The starting design was a nanobody (VHH) modelled against the protein archease, with its three CDRs and part of its framework lying across the end of a target helix and the neighbouring loops.

Target sequence: MTYKYLEHEADVGILAIGKTLEEAFSEGAKAMFNVMVDIEGVGAKKEVGIKCKAKDIPALFVEWLNELINKRDVEEMFFSEFKVSVKKNEGYELTGKAIGEKINLDIHQVKTEVKAATYSGLKFEEKNKKYYLQCVLDI

Starting design: QVQLQESGGGLVEAGGSLRLSCLGSGLDLSRFIVGWFRQAPGKEREFVASILRTDGSTNYADSVKGRFTISRDNAKNTVYLQMSSLKPEDTAVYYCAGLGFSRGKVWGQGTQVTVSS

Predicted starting complex, target first:
């Protein structure tokens, strides 16, 4: 559905909105990567698998974003498309795909480094048939 | 404090060669994606070449493909740009840049390359 940037002093807040939980997770990832690079310039050429788990949905969102940061570093890729599946199993488990390409400084305009997704400003809300997830990114 | 030091620039005749060096001072370049950029007078800075840190993949601007080669020597903490078949339009200040993700982005001070016809 969409994402927004929230006003914050030195860091960046993101708000992800989806008609499903999985869509909200995908929009959050898009918001985070668009902080780092112009996401429209990142081709969807190669998939990377993502797995993470947490006790609740807000914590899973932070783990999801941080695992994507890890894959950016390990694979040397930026990502522009995301597929997410979440299942409940004592806690919550996420299986997903991040789709992008190897970093190419000719075409990828690097913007702001994101060091981590944090628990600061972390909020999850289900309202009016939509899912809202927000947190602050450490830049 | 953390800094990239470019060297190897100078004046060279068209058709000649130069090798630029980018030395990491106070940082480990093996943990950075490294790129070379250049800026001619009155023009915007443009990409020249880059090299990834893990698999050593390289990318080149179309204007330099086949003439320039980027390489990395982690033992010397240095990235090189070998420039061959130089043209007057290659005249520019050449900058080394490192992308370290959570270690930040760093830029060097630049080295002048002047190609005379």
């Amino acid at each position: 559905m969409t994402y927004k940037y929230l006003e914050h002093e030195a860091d960046v807040g993101i708000l992800a909105i989806g008609k499903t939980l999985e869509e909200a997770f995908s929009e959050g990832a898009k918001a985070m990567f668009n902080v780092m690079v112009d996401i429209e310039g990142v081709g969807a050429k190669k998939e990377v698998g993502i797995k993470c788990k947490a006790k609740d949905i807000p914590a899973l969102f932070v783990e999801w974003l941080n695992e994507l940061i890890n894959k950016r570093d390990v694979e040397e890729m930026f990502f522009s498309e995301f597929k997410v599946s979440v299942k409940k199993n004592e806690g919550y488990e996420l299986t997903g795909k991040a789709i992008g390409e190897k970093i190419n400084l000719d075409i990828h305009q690097v913007k702001t480094e994101v060091k981590a997704a944090t628990y600061s400003g972390l909020k999850f809300e289900e309202k009016n048939k939509k899912y809202y997830l927000q947190c602050v990114l450490d830049i | 404090q953390v800094q990239l030091q470019e060297s190897g620039g100078g004046l060279v005749e068209a058709g000649g060669s130069l090798r630029l060096s980018c030395l990491g001072s106070g940082l480990d370049l093996s943990r950075f994606i490294v790129g070379w950029f250049r800026q001619a007078p009155g023009k915007e800075r443009e990409f020249v070449a880059s090299i990834l840190r893990t698999d050593g993949s390289t990318n080149y601007a179309d204007s330099v493909k086949g003439r320039f080669t980027i390489s990395r020597d982690n033992a010397k903490n240095t990235v090189y740009l070998q420039m061959s078949s130089l043209k007057p339009e290659d005249t520019a200040v050449y900058y080394c840049a490192g992308l370290g993700f959570s270690r930040g982005k760093v830029w060097g001070q630049g080295t002048q390359v002047t190609v005379s016809s």

With each chain numbered sequentially, binder Ile33, Phe47 and Ser50 gathered around target Leu105. In CDR2, Leu52, Arg53 and Thr54 engaged target Glu76, while CDR3 placed Leu99 against target Val110 and Phe101 against the helix. All structures and binding outcomes described here were predictions, with no experimental measurements behind them.

## Mutant 1

The first mutant combined R53K, F101Y, S102N and G104R. Arg53 had formed a salt bridge with target Glu76, Phe101 had rested on target Arg72, Asp73 and Ile103, and Ser102 and Gly104 had grazed target Glu113. Modelling suggested that, upon these substitutions, the binder lost much of its affinity. No reliable pose emerged, so the loss could not be traced to any one contact.

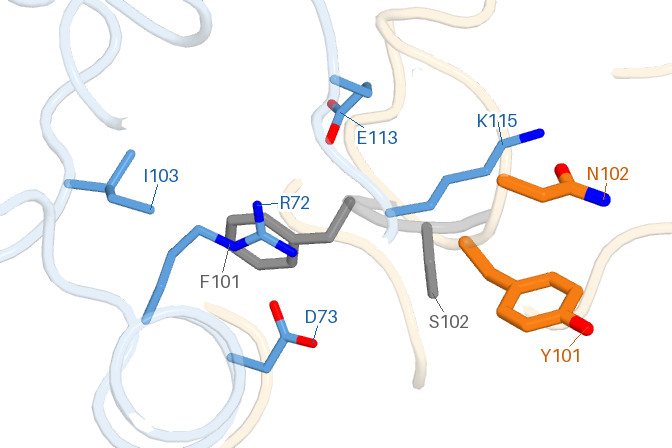
F101Y and S102N, laid onto the earlier pose, are shown near target Arg72, Asp73 and Glu113, with old side chains gray, new ones orange and target residues blue. Each close-up shows one of several predicted models, with close polar atoms joined by dashes; a bond that most other predictions lack is treated as absent in the text.

## Mutant 2

N59D altered a hydrogen-bond partner of target Asn104, and F101I replaced the ring lying on the target helix. The pair was predicted to weaken binding severely. The complex could not be modelled with confidence, although a new carboxylate may have been unwelcome near the loop carrying target Asp106.

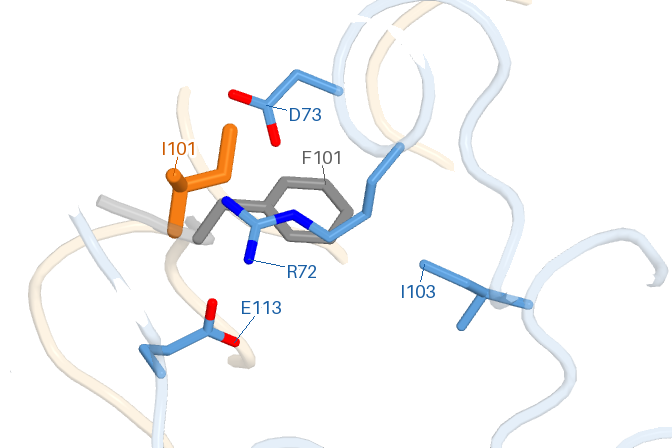
F101I is shown with target Arg72, Asp73 and Ile103.

## Mutant 3

I33L changed a residue lying against target Ile103 and Leu105, and K105M replaced a lysine bonded to the backbone of target Lys111. This mutant was classified computationally as affinity-enhancing and became the current lead. Leu33 kept the earlier contacts and also reached target Glu76, while Met105 settled against target Leu105 and Val110. Binder Phe37 and Leu99 gained contacts with target Leu105 and Ile103, respectively. Fuller burial of this nonpolar patch probably outweighed the losses, which included the Arg53 salt bridge, though neither substitution was tested alone.

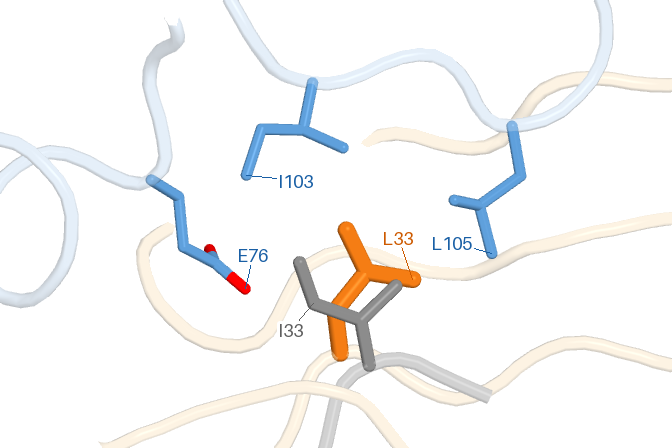
I33L is shown with target Glu76, Ile103 and Leu105.

## Mutant 4

L52H, R53F, R103K and G104A came next. Leu52 had touched target Glu76 and Lys102, Arg53 had bonded to the backbone of target Asp73, and Arg103 and Gly104 had skimmed target Glu113. Placed in the current lead, the substitutions shifted predicted binding very unfavorably. New hydrogen bonds appeared, including those from His52 to target Glu76 and Ile103, but Phe53 lost the bond to target Asp73. That loss may have mattered, though the contacts hardly explained so large a decline.

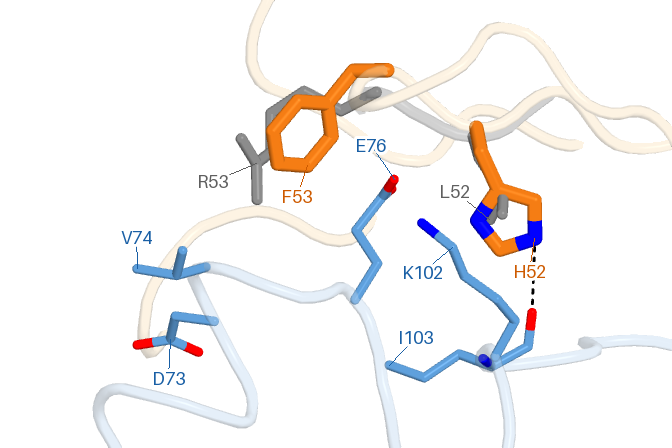
L52H and R53F are shown with target Asp73, Glu76, Lys102 and Ile103.

## Mutant 5

L33H replaced the leucine touching target Glu76, Ile103 and Leu105, and S102K replaced a serine whose backbone bonded to target Glu113. With both, the complex was expected to be far less stable. The new lysine reached target Lys115, but His33 and binder Phe37 both lost target Leu105, suggesting that a polar ring covered this nonpolar residue poorly.

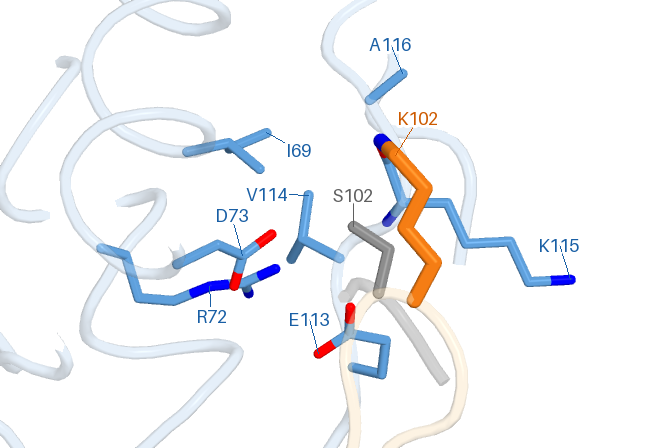
S102K is shown with target Arg72, Asp73, Glu113 and Lys115.

## Mutant 6

T54Q was paired with F101Y. Thr54 had hydrogen-bonded to target Glu76 and Lys102, whereas Phe101 only brushed target Asp73 in the current lead. Modelling suggested that the binder lost affinity. Gln54 and Tyr101 bonded to the backbones of target Val74 and Asp73, respectively, but this apparently did not repay the loss of the short threonine's side-chain bonds.

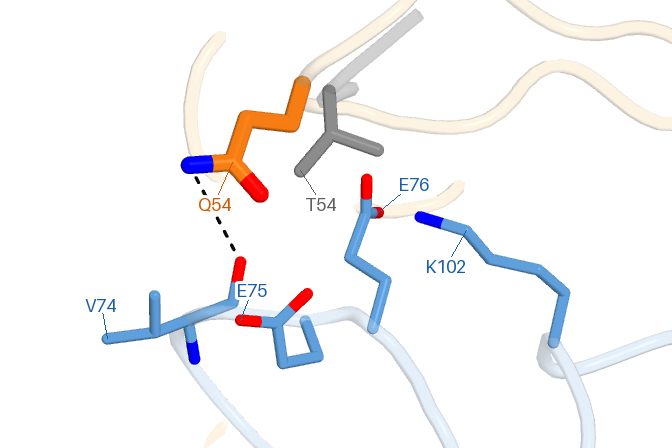
T54Q is shown with target Val74, Glu76 and Lys102.

## Mutant 7

N59R changed a residue lightly touching target Ile103 and Asn104, and L99E one resting on target Ile103 and Val110. Together they were predicted to weaken binding greatly. No dependable structure resulted, but burying a carboxylate against nonpolar side chains was a plausible cost.

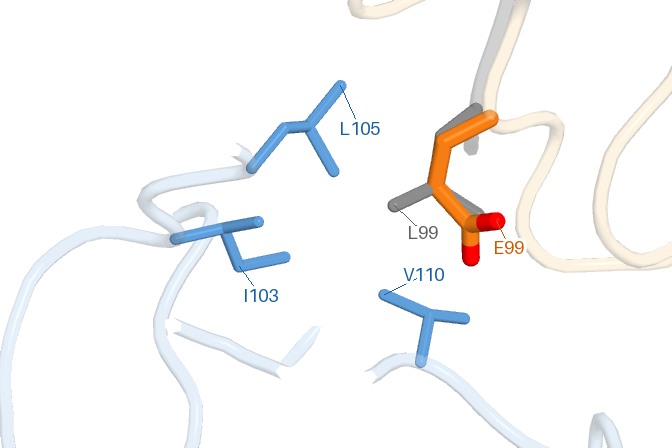
L99E is shown with target Ile103, Leu105 and Val110.

## Mutant 8

This mutant carried R53E, T54N, D55R and L99Y. Arg53 and Thr54 had held target Glu76, Asp55 had grazed target Lys102, and Leu99 had covered target Ile103 and Val110. The predicted classification was strongly affinity-reducing. The binder could not be placed reliably, but the charge reversals might have set like charges against both target Glu76 and Lys102.

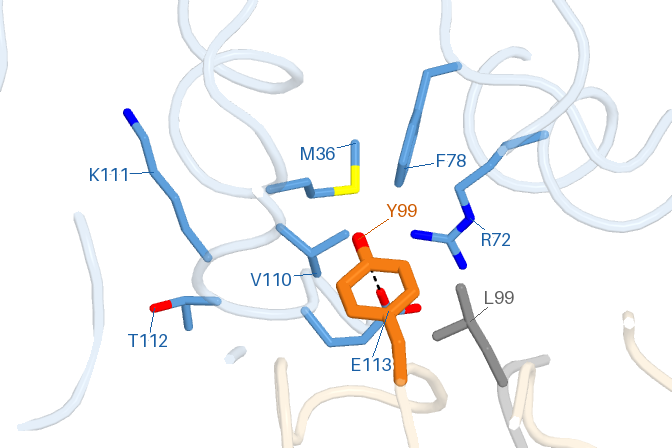
L99Y is shown with target Phe78, Val110 and Glu113.

## Mutant 9

L52I altered the leucine beside target Glu76 and Lys102, and L99F the one on target Ile103 and Val110. In the current lead, the pair shifted computed binding sharply for the worse. Without a trustworthy pose, the cause remained open, though both changes preserved nonpolar character and so pointed toward a problem of shape.

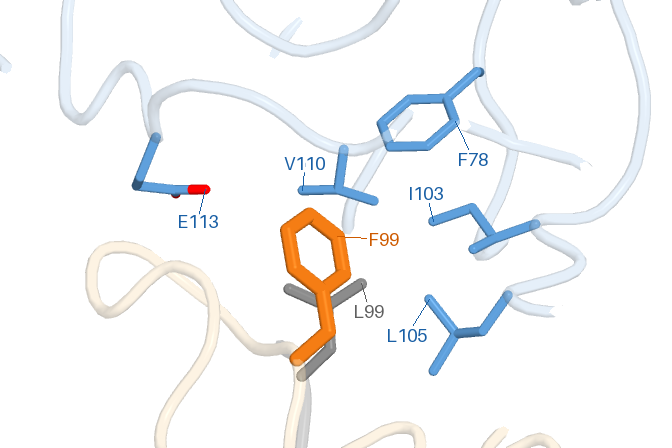
L99F is shown with target Phe78, Ile103 and Val110.

## Mutant 10

L99F recurred alongside F101R. Leu99 had contacted target Ile103 and Val110, while Phe101 had scarcely reached target Asp73. With these substitutions the complex was expected to be more stable, and both were carried forward. Phe99 added a contact with target Phe78, and Arg101 lay against target Asp73 while hydrogen-bonding to target Asn70. Arginine probably suited this polar helix face. The tolerance of Phe99 here also suggested that L52I, or its combination with L99F, had harmed the previous mutant.

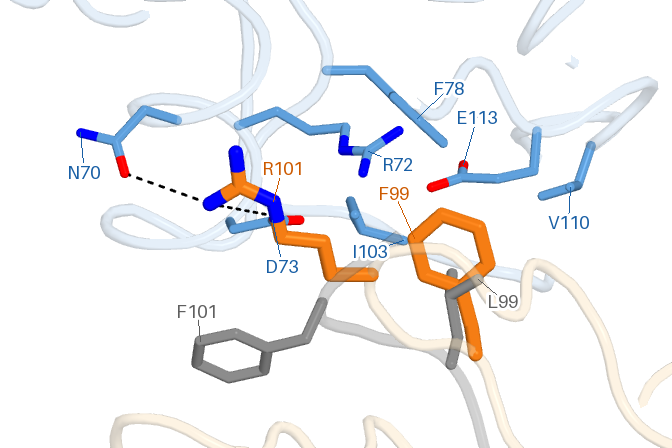
L99F and F101R are shown with target Asn70, Asp73, Phe78, Ile103 and Val110.

## Mutant 11

N59T, S102G and R103Y accompanied the reversion F99L. Asn59 had touched target Asn104, Phe99 had lain on target Phe78, Ile103 and Val110, and Ser102 and Arg103 had bordered target Glu113. Modelling suggested that the binder gained affinity, making this the current lead. Leu99 gave up target Phe78, Gly102 retained the backbone bond to target Glu113, and Thr59 and Tyr103 made only glancing contacts. These changes did not explain the gain, although binder Arg101 now formed a salt bridge with target Asp73, perhaps helped by the flexible glycine beside it.

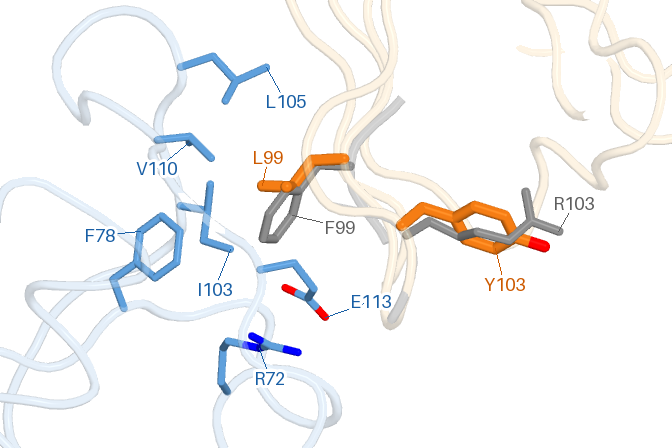
F99L and R103Y are shown with target Phe78, Ile103, Val110 and Glu113.

## Mutant 12

R101Y replaced the arginine paired with target Asp73, and Y103K a tyrosine at the edge of target Glu113. The substitutions were predicted to weaken binding markedly. Tyr101 still touched target Asp73 but could not pair with its charge, while Lys103 remained peripheral, making the lost salt bridge the likelier cause.

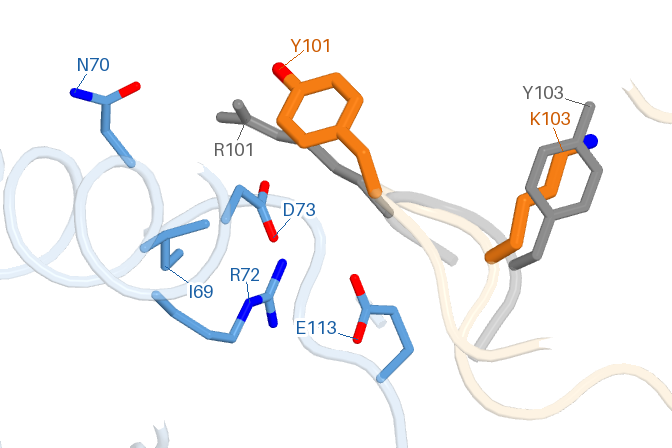
R101Y and Y103K are shown with target Asn70, Arg72, Asp73 and Glu113.

## Mutant 13

L33Y was combined with G102R. Leu33 had nestled against target Glu76, Ile103 and Leu105, and the Gly102 backbone had bonded to target Glu113. The computed classification was strongly affinity-reducing. No convincing pose was found, and either enlarged side chain might have crowded the interface.

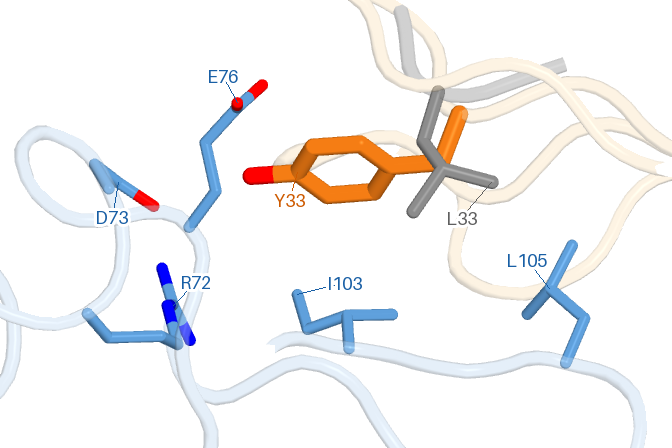
L33Y is shown with target Glu76, Ile103 and Leu105.

## Mutant 14

L52F, T54R, R101F and Y103R were introduced together. Leu52 and Thr54 had engaged target Glu76, Arg101 had paired with target Asp73, and Tyr103 had brushed target Glu113. Placed in the current lead, they shifted predicted binding very unfavorably. Both phenylalanines reached target Ile103, but the salt bridge to target Asp73 and the threonine's side-chain bond disappeared, and binder Met105 left target Leu105. Added aromatic packing apparently could not replace these interactions.

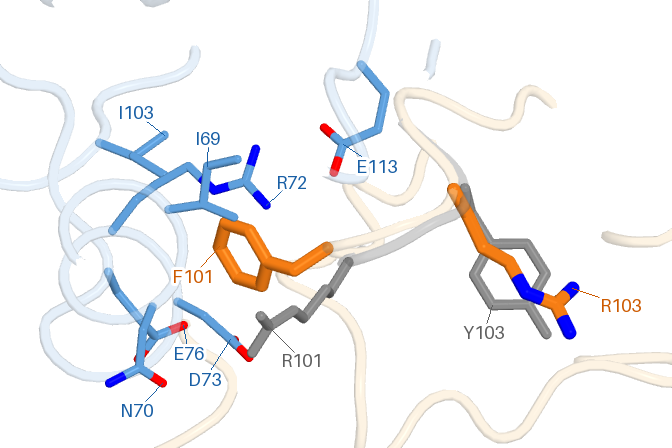
R101F and Y103R are shown with target Arg72, Asp73, Ile103 and Glu113.

## Mutant 15

L52G was joined by the reversions T59N, R101F and G102S. Leu52 had lain against target Glu76 and Lys102, while Thr59, Arg101 and Gly102 had met target Asn104, Asp73 and Glu113, respectively. The resulting complex was expected to be much less stable. Gly52 hardly reached target Glu76, binder Leu33 and Thr54 lost their packing against it, and Phe101 lacked the salt bridge. Leu52 may therefore have supported its neighbours as well as making its own contacts.

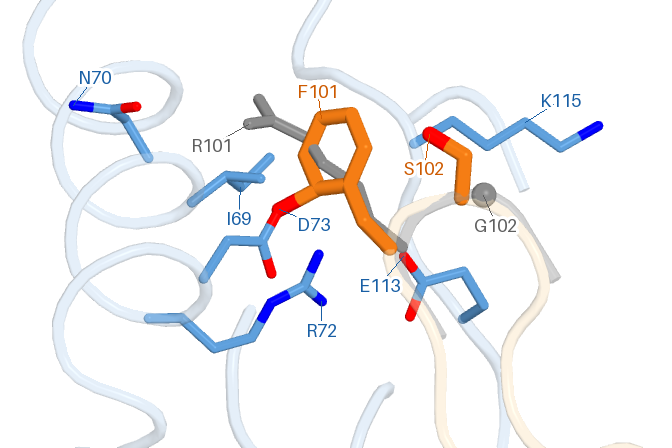
R101F and G102S are shown with target Arg72, Asp73 and Glu113.

## The final design and the target's preferences

Mutant 11 was the best design overall, with a confidently modelled interface and far better predicted binding than the start. It carried I33L, N59T, F101R, S102G, R103Y and K105M.

Final design: QVQLQESGGGLVEAGGSLRLSCLGSGLDLSRFLVGWFRQAPGKEREFVASILRTDGSTTYADSVKGRFTISRDNAKNTVYLQMSSLKPEDTAVYYCAGLGRGYGMVWGQGTQVTVSS

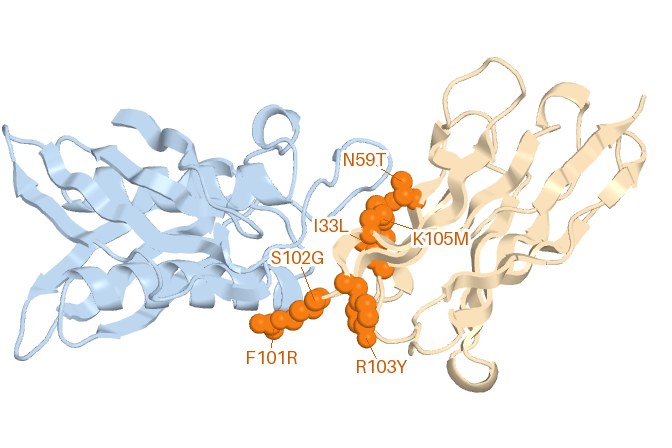
The final complex is shown with the target pale blue, the binder pale orange and the side chains that differ from the start as orange spheres.

The predictions favored nonpolar cover for target Ile103, Leu105 and Val110, supplied by binder Leu33, Phe37, Phe47, Met105 and Leu99, with phenylalanine acceptable at 99 in one context. Around target Glu76 they favored keeping binder Leu52 for packing and Arg53 and Thr54 for hydrogen bonds. Facing target Asp73 they favored arginine at binder position 101, followed by a small residue whose backbone bonded to target Glu113. Binder positions 59 and 103 lay at the margin.

The predictions disfavored mutants with polar rings at binder position 33, glutamate or tyrosine at 99, long side chains at 102, any tested replacement at 52 to 54, or an aromatic residue in place of Arg101. Because substitutions always came in combination, each of these positional preferences remained an inference.